# Fitting a helical minibinder to a DUF402 protein

How does a binder cover a surface that is both oily and charged? This site on a DUF402 domain-containing protein from a Poribacteria bacterium sets aromatic and aliphatic side chains among acidic and basic ones. Burying a nonpolar group generally pays, but taking water away from a charge is costly unless a polar partner replaces it.

All structures and binding effects here are computed, and none has been checked by experiment.

Target sequence: MTGKIDLIYKRLPNCINHFEQKLVYKDRSVIVTTQQITPSEPIVIEGITVLGPNFWAIWFIFAKQWYDLGKIYNPQGKFTGYYCDIIKPMKRSGTQIEITDLFLDLWVTPDLGYQILDRDEFASAIQNGWIEPDLASQAQQALDQLISVVESTNFPPEPVKLFDLDCIVENTGLAQPDM

Starting minibinder, 94 residues: NLSGLSGPEAEREERRADRLIEDRRLRGLAILERRLVEARTQDPAEVLQELDAELRALKAEPDLEGEAVDQMEALIAAALGRFRREVAAWLARQ

This is the structural model for those sequences.
Amino acid sequence: MTGKIDLIYKRLPNCINHFEQKLVYKDRSVIVTTQQITPSEPIVIEGITVLGPNFWAIWFIFAKQWYDLGKIYNPQGKFTGYYCDIIKPMKRSGTQIEITDLFLDLWVTPDLGYQILDRDEFASAIQNGWIEPDLASQAQQALDQLISVVESTNFPPEPVKLFDLDCIVENTGLAQPDM
Amino acid sequence: NLSGLSGPEAEREERRADRLIEDRRLRGLAILERRLVEARTQDPAEVLQELDAELRALKAEPDLEGEAVDQMEALIAAALGRFRREVAAWLARQ
């Protein structure tokens, strides 16, 4: 299964971005893509950069779920953890996926520790009226549920266990990361 | 294609199809993980051939048609790729 996905990434109240991503696998419950990413700021945990320039992600976007999940690899191909976004469940149309970011993000380490990222963003979104109160409540509930799943060690979901670094090398057509 | 079914019938067929591919994803993962353990004590090349054959048998089970066949090809490729990587990493540490 090969191809491209047009990801429409919405951030309330009015930010819309389009990202082209390489398709690895899809069915009605999950879409799996790859992307080389560079965050606006690195994520450093205990002195180790777990997300930084030219890292790789295998993205898992689930039907009817209020989060997506990125399996993150550094430029040398080392797995550094999972980056989870709290989102409105995806909308799908042909090769197009729409997600709406709800300002809550969770980092999950390879040994299933976790850290909530950018707490101030969610608080600010609420204060500014960028997110409706009912939607903010649903976003918080989704984060609490995700944390519960991580704490009970029912994480990651099974599709995440099947797809590993080879998806980045073989399906993207990009230069092989140093390993 | 569910366009010729009523609303309730289409929903039942979608749920059935979803459960079939989910079942095969779960069983494929279980097969992969078992074979990874075997590769620690058996010839990895032989275990890889057995893994491939077992996953192909899973793909060949009845009730897979259309997109589901392509989905299984992608799952098999992923499982074989993960096997090769983990075995190589383990051997490098020995």

Each variant is made from and compared with the baseline, the best design up to that point. Changes always refer to the binder.

## The contact face of helices 1 and 3

What happens when D18Y+R82W trades charged side chains for aromatic ones?

Prediction: The pair is computed to be unfavorable. On helix 1, Asp18 forms a salt bridge with target Arg28, whereas Tyr18 spreads over target Lys26, Asp27 and Arg28 and hydrogen-bonds to target Arg92. On helix 3, Trp82 rests against target Lys161 and Leu162 but lacks the hydrogen bond from Arg82 to the Lys161 backbone. Helix 1 also loses packing against target Glu158 and Lys161. The new contacts apparently do not repay these losses.

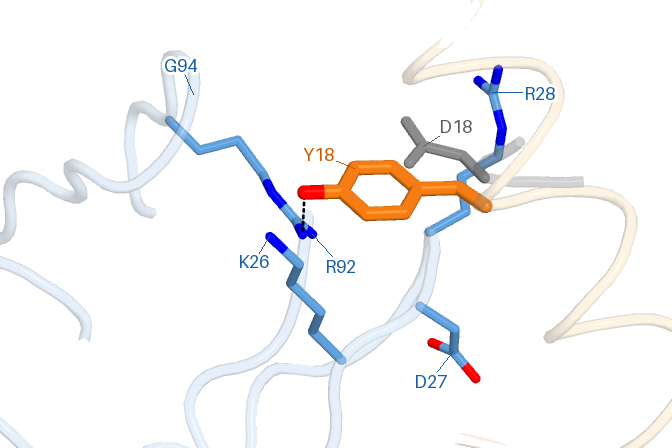
D18Y near target Lys26, Asp27, Arg28 and Arg92, with the old side chain gray, the new one orange and target residues blue. Each close-up shows one of several predicted models, with close polar atoms joined by dashes; the description keeps to bonds found in a majority of the models.

How does the middle of helix 3 respond to L75V+A78E?

Prediction: This variant is computed to be strongly unfavorable. In the baseline, Leu75 lies against target Tyr25 and Phe163, and Ala78 also meets Phe163. The variant has no reliable bound arrangement. Shortening one nonpolar side chain while bringing a charge up to an aromatic patch plausibly spoils the fit.

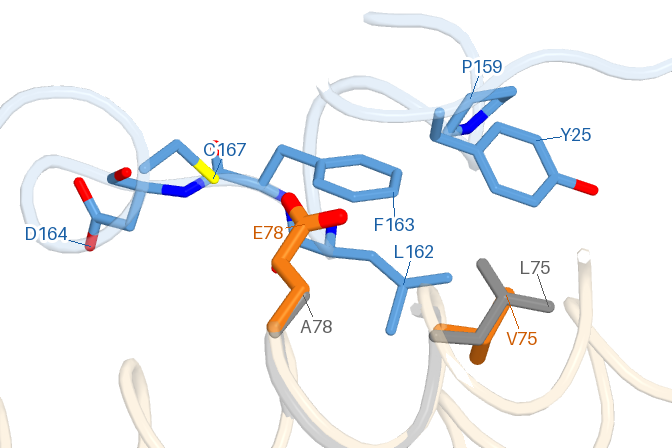
L75V+A78E overlaid on the baseline pose, near target Tyr25, Leu162 and Phe163.

Suppose R25F+Q71Y puts a ring on each helix near target Tyr25. What follows?

Prediction: The result is computed to be strongly unfavorable. Binder Arg25 normally lies on that tyrosine, forms salt bridges with target Asp27 and Glu158, and hydrogen-bonds to target Ser29. Binder Gln71 bonds to the backbone of target Lys26. The variant cannot be placed with confidence, and phenylalanine's inability to pair with acids is one likely reason.

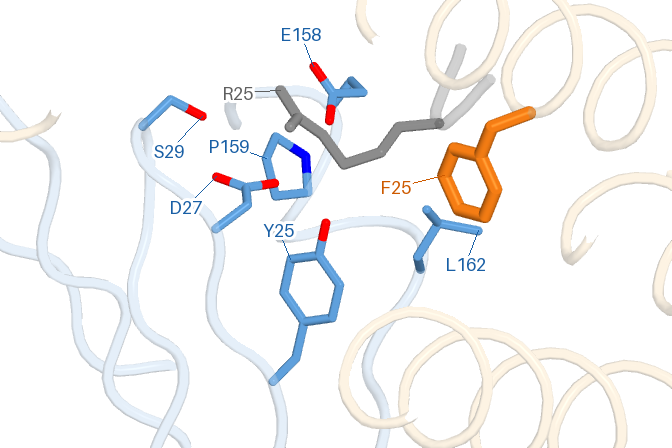
R25F overlaid on the baseline pose, near target Tyr25, Asp27, Ser29 and Glu158.

What about neighboring rings on helix 1, as in A17Y+D18W?

Prediction: Together they are computed to be highly unfavorable. Position 17 makes no lasting target contact before or after. Trp18 touches target Lys26, Asp27 and Arg28 but gives up the salt bridge to Arg28, while binder Arg85 gains one with target Asp164. These contacts do not readily explain so large a drop.

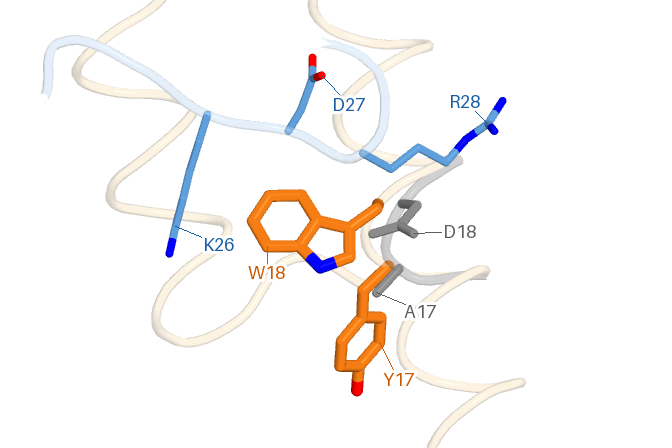
A17Y+D18W with target Lys26, Asp27 and Arg28.

R25A+Q71K removes a positive charge from helix 1 and adds one to helix 3. How does that exchange fare?

Prediction: It is computed to be strongly unfavorable, and no dependable complex emerges. Ala25 cannot reach the target acids that Arg25 engages. Lysine at 71, where glutamine lies against target Tyr25 and Asp27, apparently offers no substitute and may carry its own cost.

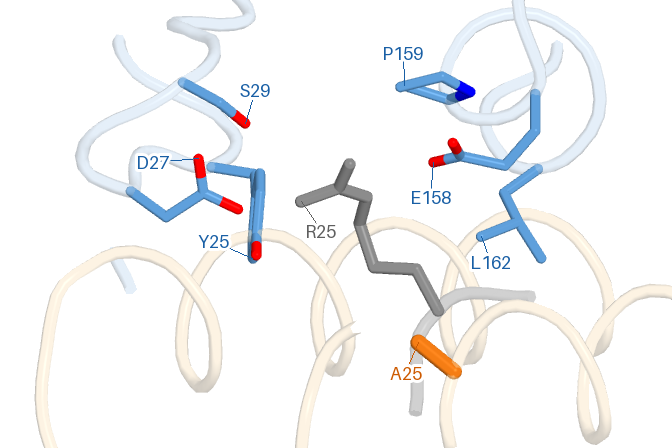
R25A superimposed on the baseline pose, beside target Tyr25, Asp27 and Glu158.

Where does D70Q+L75V, a pair of chemically modest changes, rank?

Prediction: The combination is computed to be very unfavorable. Binder Asp70 only grazes target Met1, while Leu75 sits on the target's aromatic patch. The variant's placement is uncertain, but suspicion falls on valine, which is shorter than leucine and less suited to a helix. Both variants carrying L75V do poorly, though neither isolates it.

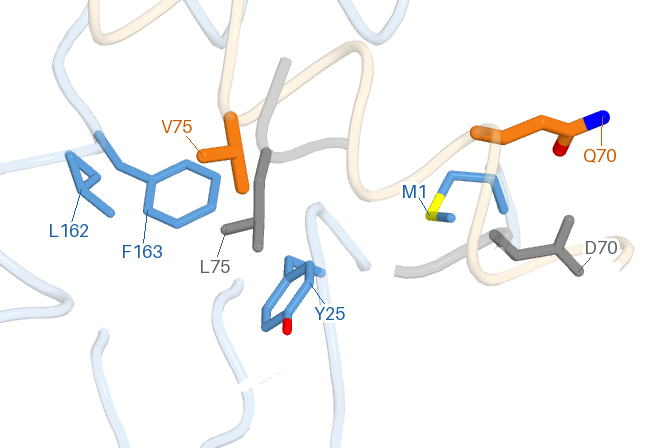
D70Q+L75V with target Met1, Tyr25, Leu162 and Phe163.

What if R25A+R85V replaces an arginine on each helix with a small nonpolar residue?

Prediction: This is computed to be strongly unfavorable, leaving the binding geometry unresolved. Binder Arg85 ordinarily rests on target Leu165 and Asp166, and its loss may contribute. Still, every variant lacking Arg25 has fallen far, which suggests that its link between target Asp27 and Glu158 matters.

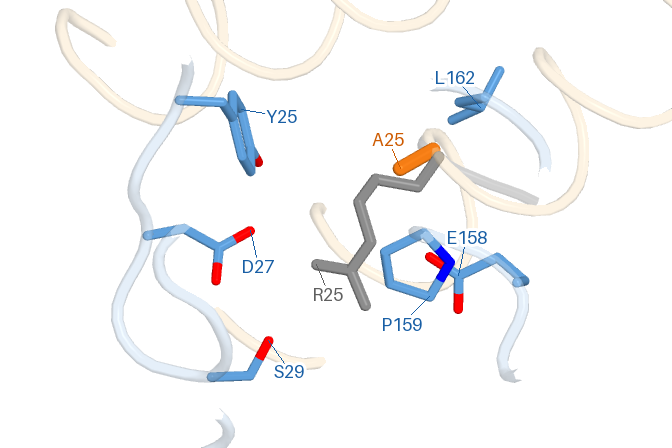
R25A laid onto the baseline pose, with target Asp27, Ser29 and Glu158.

What does Q71H do by itself?

Prediction: The single change is computed to be highly unfavorable. Gln71 lies against target Tyr25 and Asp27 and hydrogen-bonds to the backbone of target Lys26, whereas the histidine variant finds no convincing position. In this baseline, a rigid ring may be unable to reproduce the flexible amide's geometry.

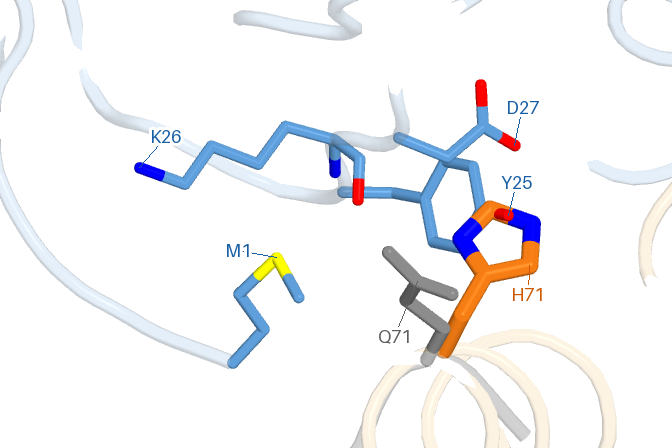
Q71H overlaid on the baseline pose, near target Tyr25, Lys26 and Asp27.

And what does A17Y do by itself?

Prediction: It is computed to be favorable, and the variant becomes the baseline. Like alanine, Tyr17 has no lasting target contact, yet the binder shifts. Binder Glu14 and Asp18 gain salt bridges with target Lys26, Asp18 loses its bridge to target Arg28, and binder Arg25 loses its hydrogen bond to target Ser29. The benefit seems indirect, and the contacts do not reveal why the shift occurs. The comparison also implicates D18W in the earlier pair's decline.

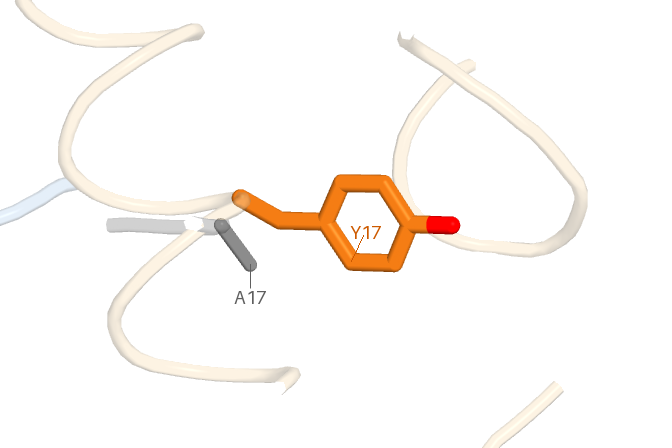
A17Y, with no target residue close enough to be drawn.

## Around target Tyr25, Glu158 and Leu162

How does L29N+R82W, with an amide on helix 1 and an indole on helix 3, compare?

Prediction: The pair is computed to be about neutral and is not kept. Asn29 preserves leucine's contact with target Glu158 and adds a hydrogen bond to it. Trp82 lies against target Lys161 and Leu162, just as Arg82 does in this baseline. Both positions may be tolerant, or their effects may cancel.

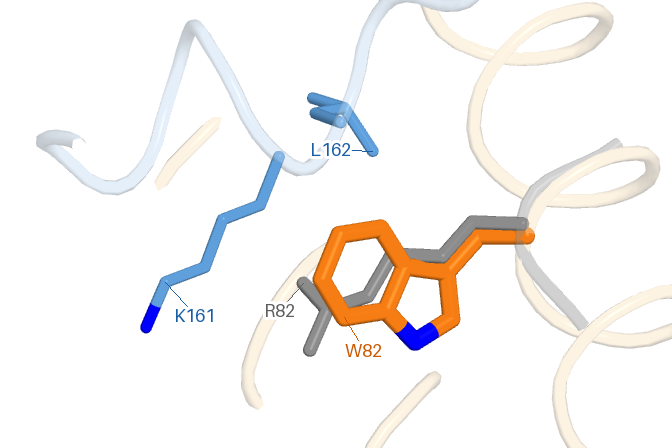
R82W beside target Lys161 and Leu162.

What happens when I21L+Q71H is made with Tyr17 in place?

Prediction: This variant is computed to be favorable, and both changes join the baseline. Ile21 on helix 1 touches target Tyr25 and Asp27, whereas Leu21 makes a backbone hydrogen bond to Tyr25. His71 gives up glutamine's hydrogen bond but lies along target strand residues Leu23, Tyr25 and Lys26. Binder Leu75 regains target Tyr25 and Phe163, and Arg25 again bonds to target Ser29. Since Q71H alone harms the starting design, its effect probably depends on the shifted pose, on Leu21, or on both.

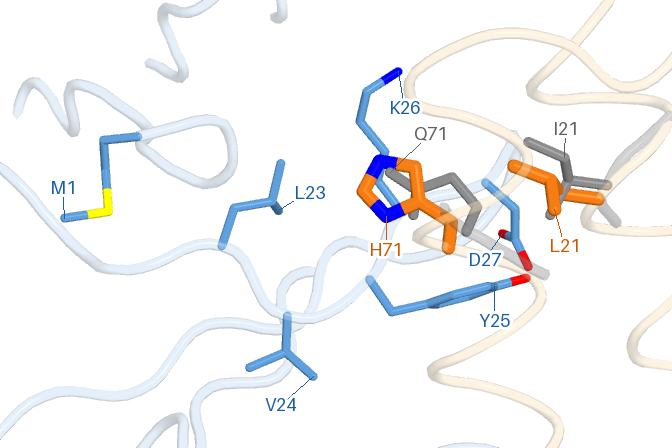
I21L+Q71H with target Leu23, Tyr25, Lys26 and Asp27.

L29V+L75F shrinks one nonpolar side chain and enlarges another. Which way does the balance tip?

Prediction: The exchange is computed to be favorable and is carried forward. Val29 keeps the contact with target Glu158 and adds target Leu162. Phe75 meets target Tyr25 and Leu162, where leucine meets Tyr25 and Phe163, and binder Arg85 gains a hydrogen bond to the Leu162 backbone. Closer packing around that target leucine is a reasonable explanation, although neither change can be credited alone.

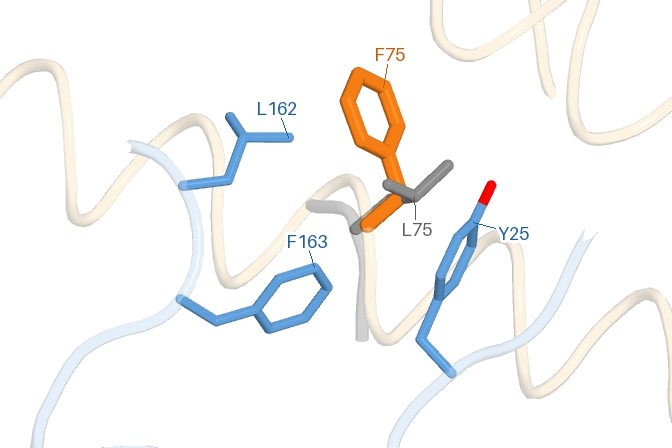
L75F among target Tyr25, Leu162 and Phe163.

What is the effect of L26Q+R40E, both on helix 1?

Prediction: It is computed to be essentially neutral, so the baseline stands. Binder Leu26 only brushes target Glu158, and Gln26 holds no persistent contact. Position 40 has none with either charge. Their small part in the interface probably explains the indifference.

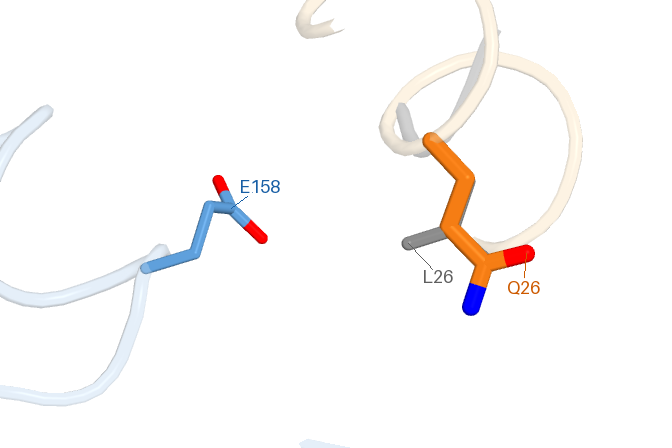
L26Q near target Glu158.

## Helix 1, from target Arg28 to Glu158

What happens when D18N removes a charge while keeping nearly the same shape?

Prediction: The change is computed to be roughly neutral and is not adopted. In this baseline, Asp18 forms salt bridges with target Lys26 and Arg92. Asn18 loses them but still lies against target Asp27 and Arg28 and keeps a hydrogen bond between its backbone and that of Arg28. Given the earlier tyrosine and tryptophan variants, compact size may matter more here than charge.

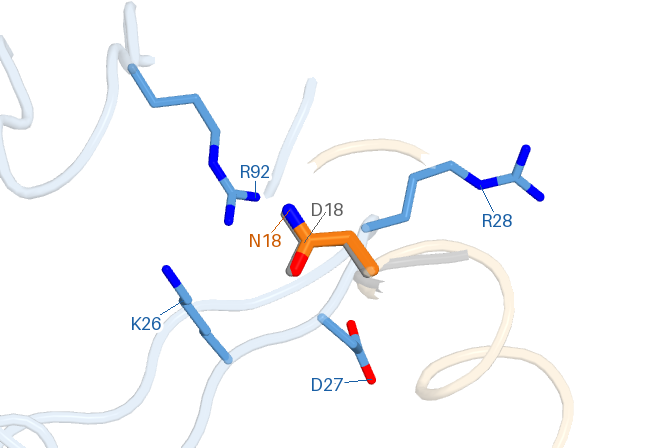
D18N with target Lys26, Asp27, Arg28 and Arg92.

How does L26V+V29I fare, with both positions staying aliphatic?

Prediction: The pair is computed to be strongly unfavorable. Baseline Val29 fits against target Glu158 and Leu162, with binder Leu26 at the fringe, but the variant has no trustworthy placement to compare. Isoleucine may crowd the contact, or another beta-branched residue may strain the helix. Size alone is an incomplete explanation, since earlier baselines accommodate leucine at 29.

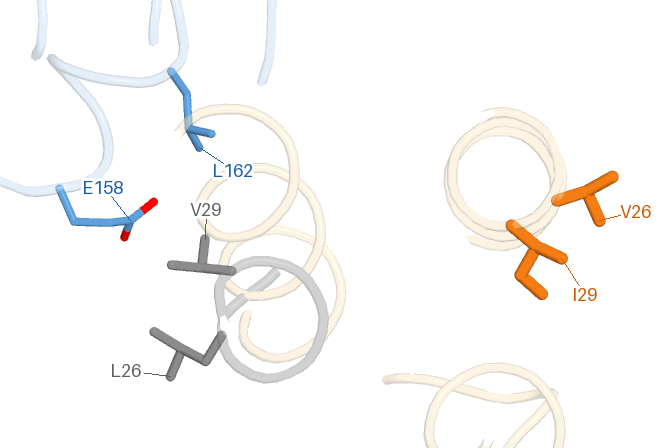
L26V+V29I overlaid on the baseline pose, near target Glu158 and Leu162.

What does R19K+E22I do opposite the target's Arg28 loop?

Prediction: This variant is computed to be very unfavorable, with no well-defined complex. Binder Arg19 touches target Arg28 despite their like charges, and lysine keeps that charge. Binder Glu22, although close to the negative target Asp27, forms a salt bridge with Arg28 and a hydrogen bond to target Ser29. Isoleucine can make neither, so it is the likelier cause.

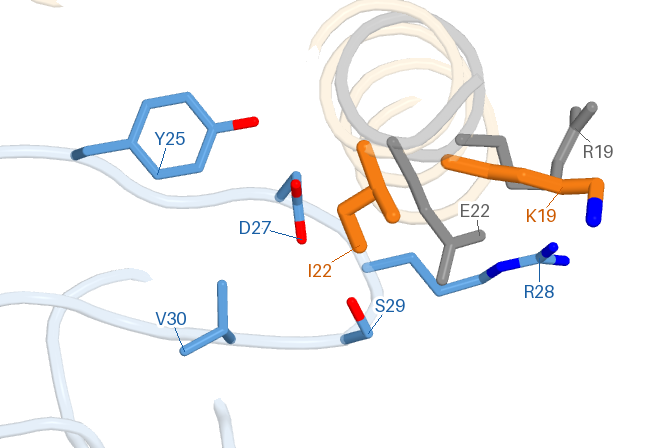
R19K+E22I superimposed on the baseline pose, beside target Asp27, Arg28 and Ser29.

And E22M alone, which supplies a flexible, unbranched side chain?

Prediction: It too is computed to be strongly unfavorable, and its bound position is uncertain. Methionine suits helices and would relieve any repulsion from target Asp27, but it cannot reproduce glutamate's bonds to target Arg28 and Ser29. This isolated change supports the inference that those polar interactions help hold helix 1 in place.

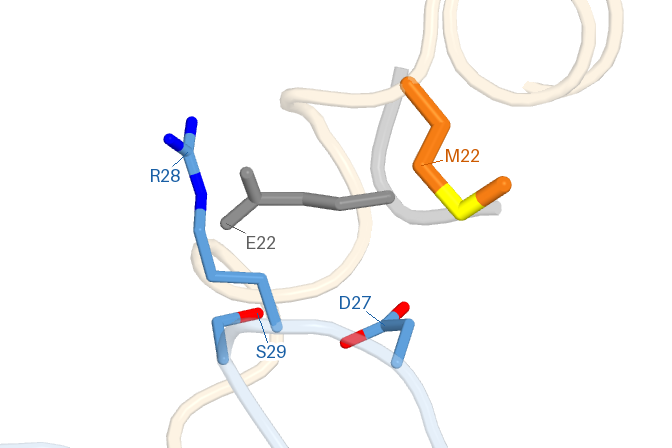
E22M laid onto the baseline pose, with target Asp27, Arg28 and Ser29.

## The interface as a whole

The best design carries A17Y+I21L+L29V+Q71H+L75F, and its binding is computed to be far more favorable than that of the start.

Final sequence: NLSGLSGPEAEREERRYDRLLEDRRLRGVAILERRLVEARTQDPAEVLQELDAELRALKAEPDLEGEAVDHMEAFIAAALGRFRREVAAWLARQ

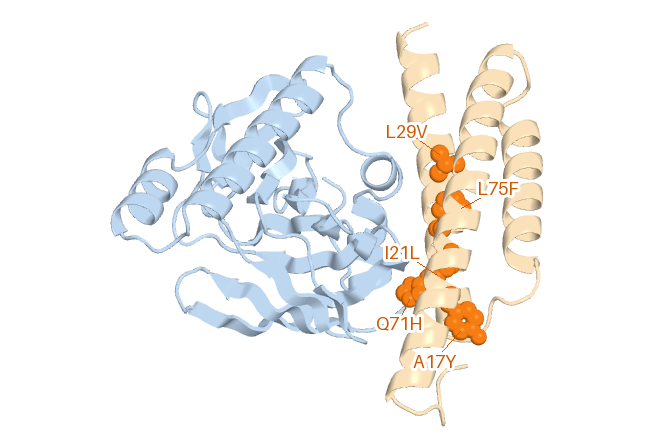
The final complex, with the target pale blue, the binder pale orange and side chains that differ from the start as orange spheres.

So what does this target want from a binder? On helix 1, the predictions favor matched charges: glutamate at 22 for target Arg28 and Ser29, and arginine at 25 for target Asp27 and Glu158, though the evidence for arginine comes only from paired changes. Position 18 appears to need a compact polar residue, either aspartate or asparagine. Tyrosine at 17 helps without steadily touching the target.

Around target Tyr25, Leu162 and Phe163, the predictions favor nonpolar packing, supplied by binder Phe75 together with Val29 and a small Ala78. Binder His71 suits the neighboring target strand when Tyr17 and Leu21 accompany it. Farther along helix 3, Arg82 and Arg85 meet target Lys161 and Leu162, with Arg85 also pairing with target Asp164.

The predictions argue against nonpolar replacements at binder positions 22 and 25 and large rings at 18. Less certainly, because the changes come in pairs, they disfavor valine at 75, an acid at 78, and Val26 combined with Ile29. As position 71 shows, each preference is best judged in the design that will carry it.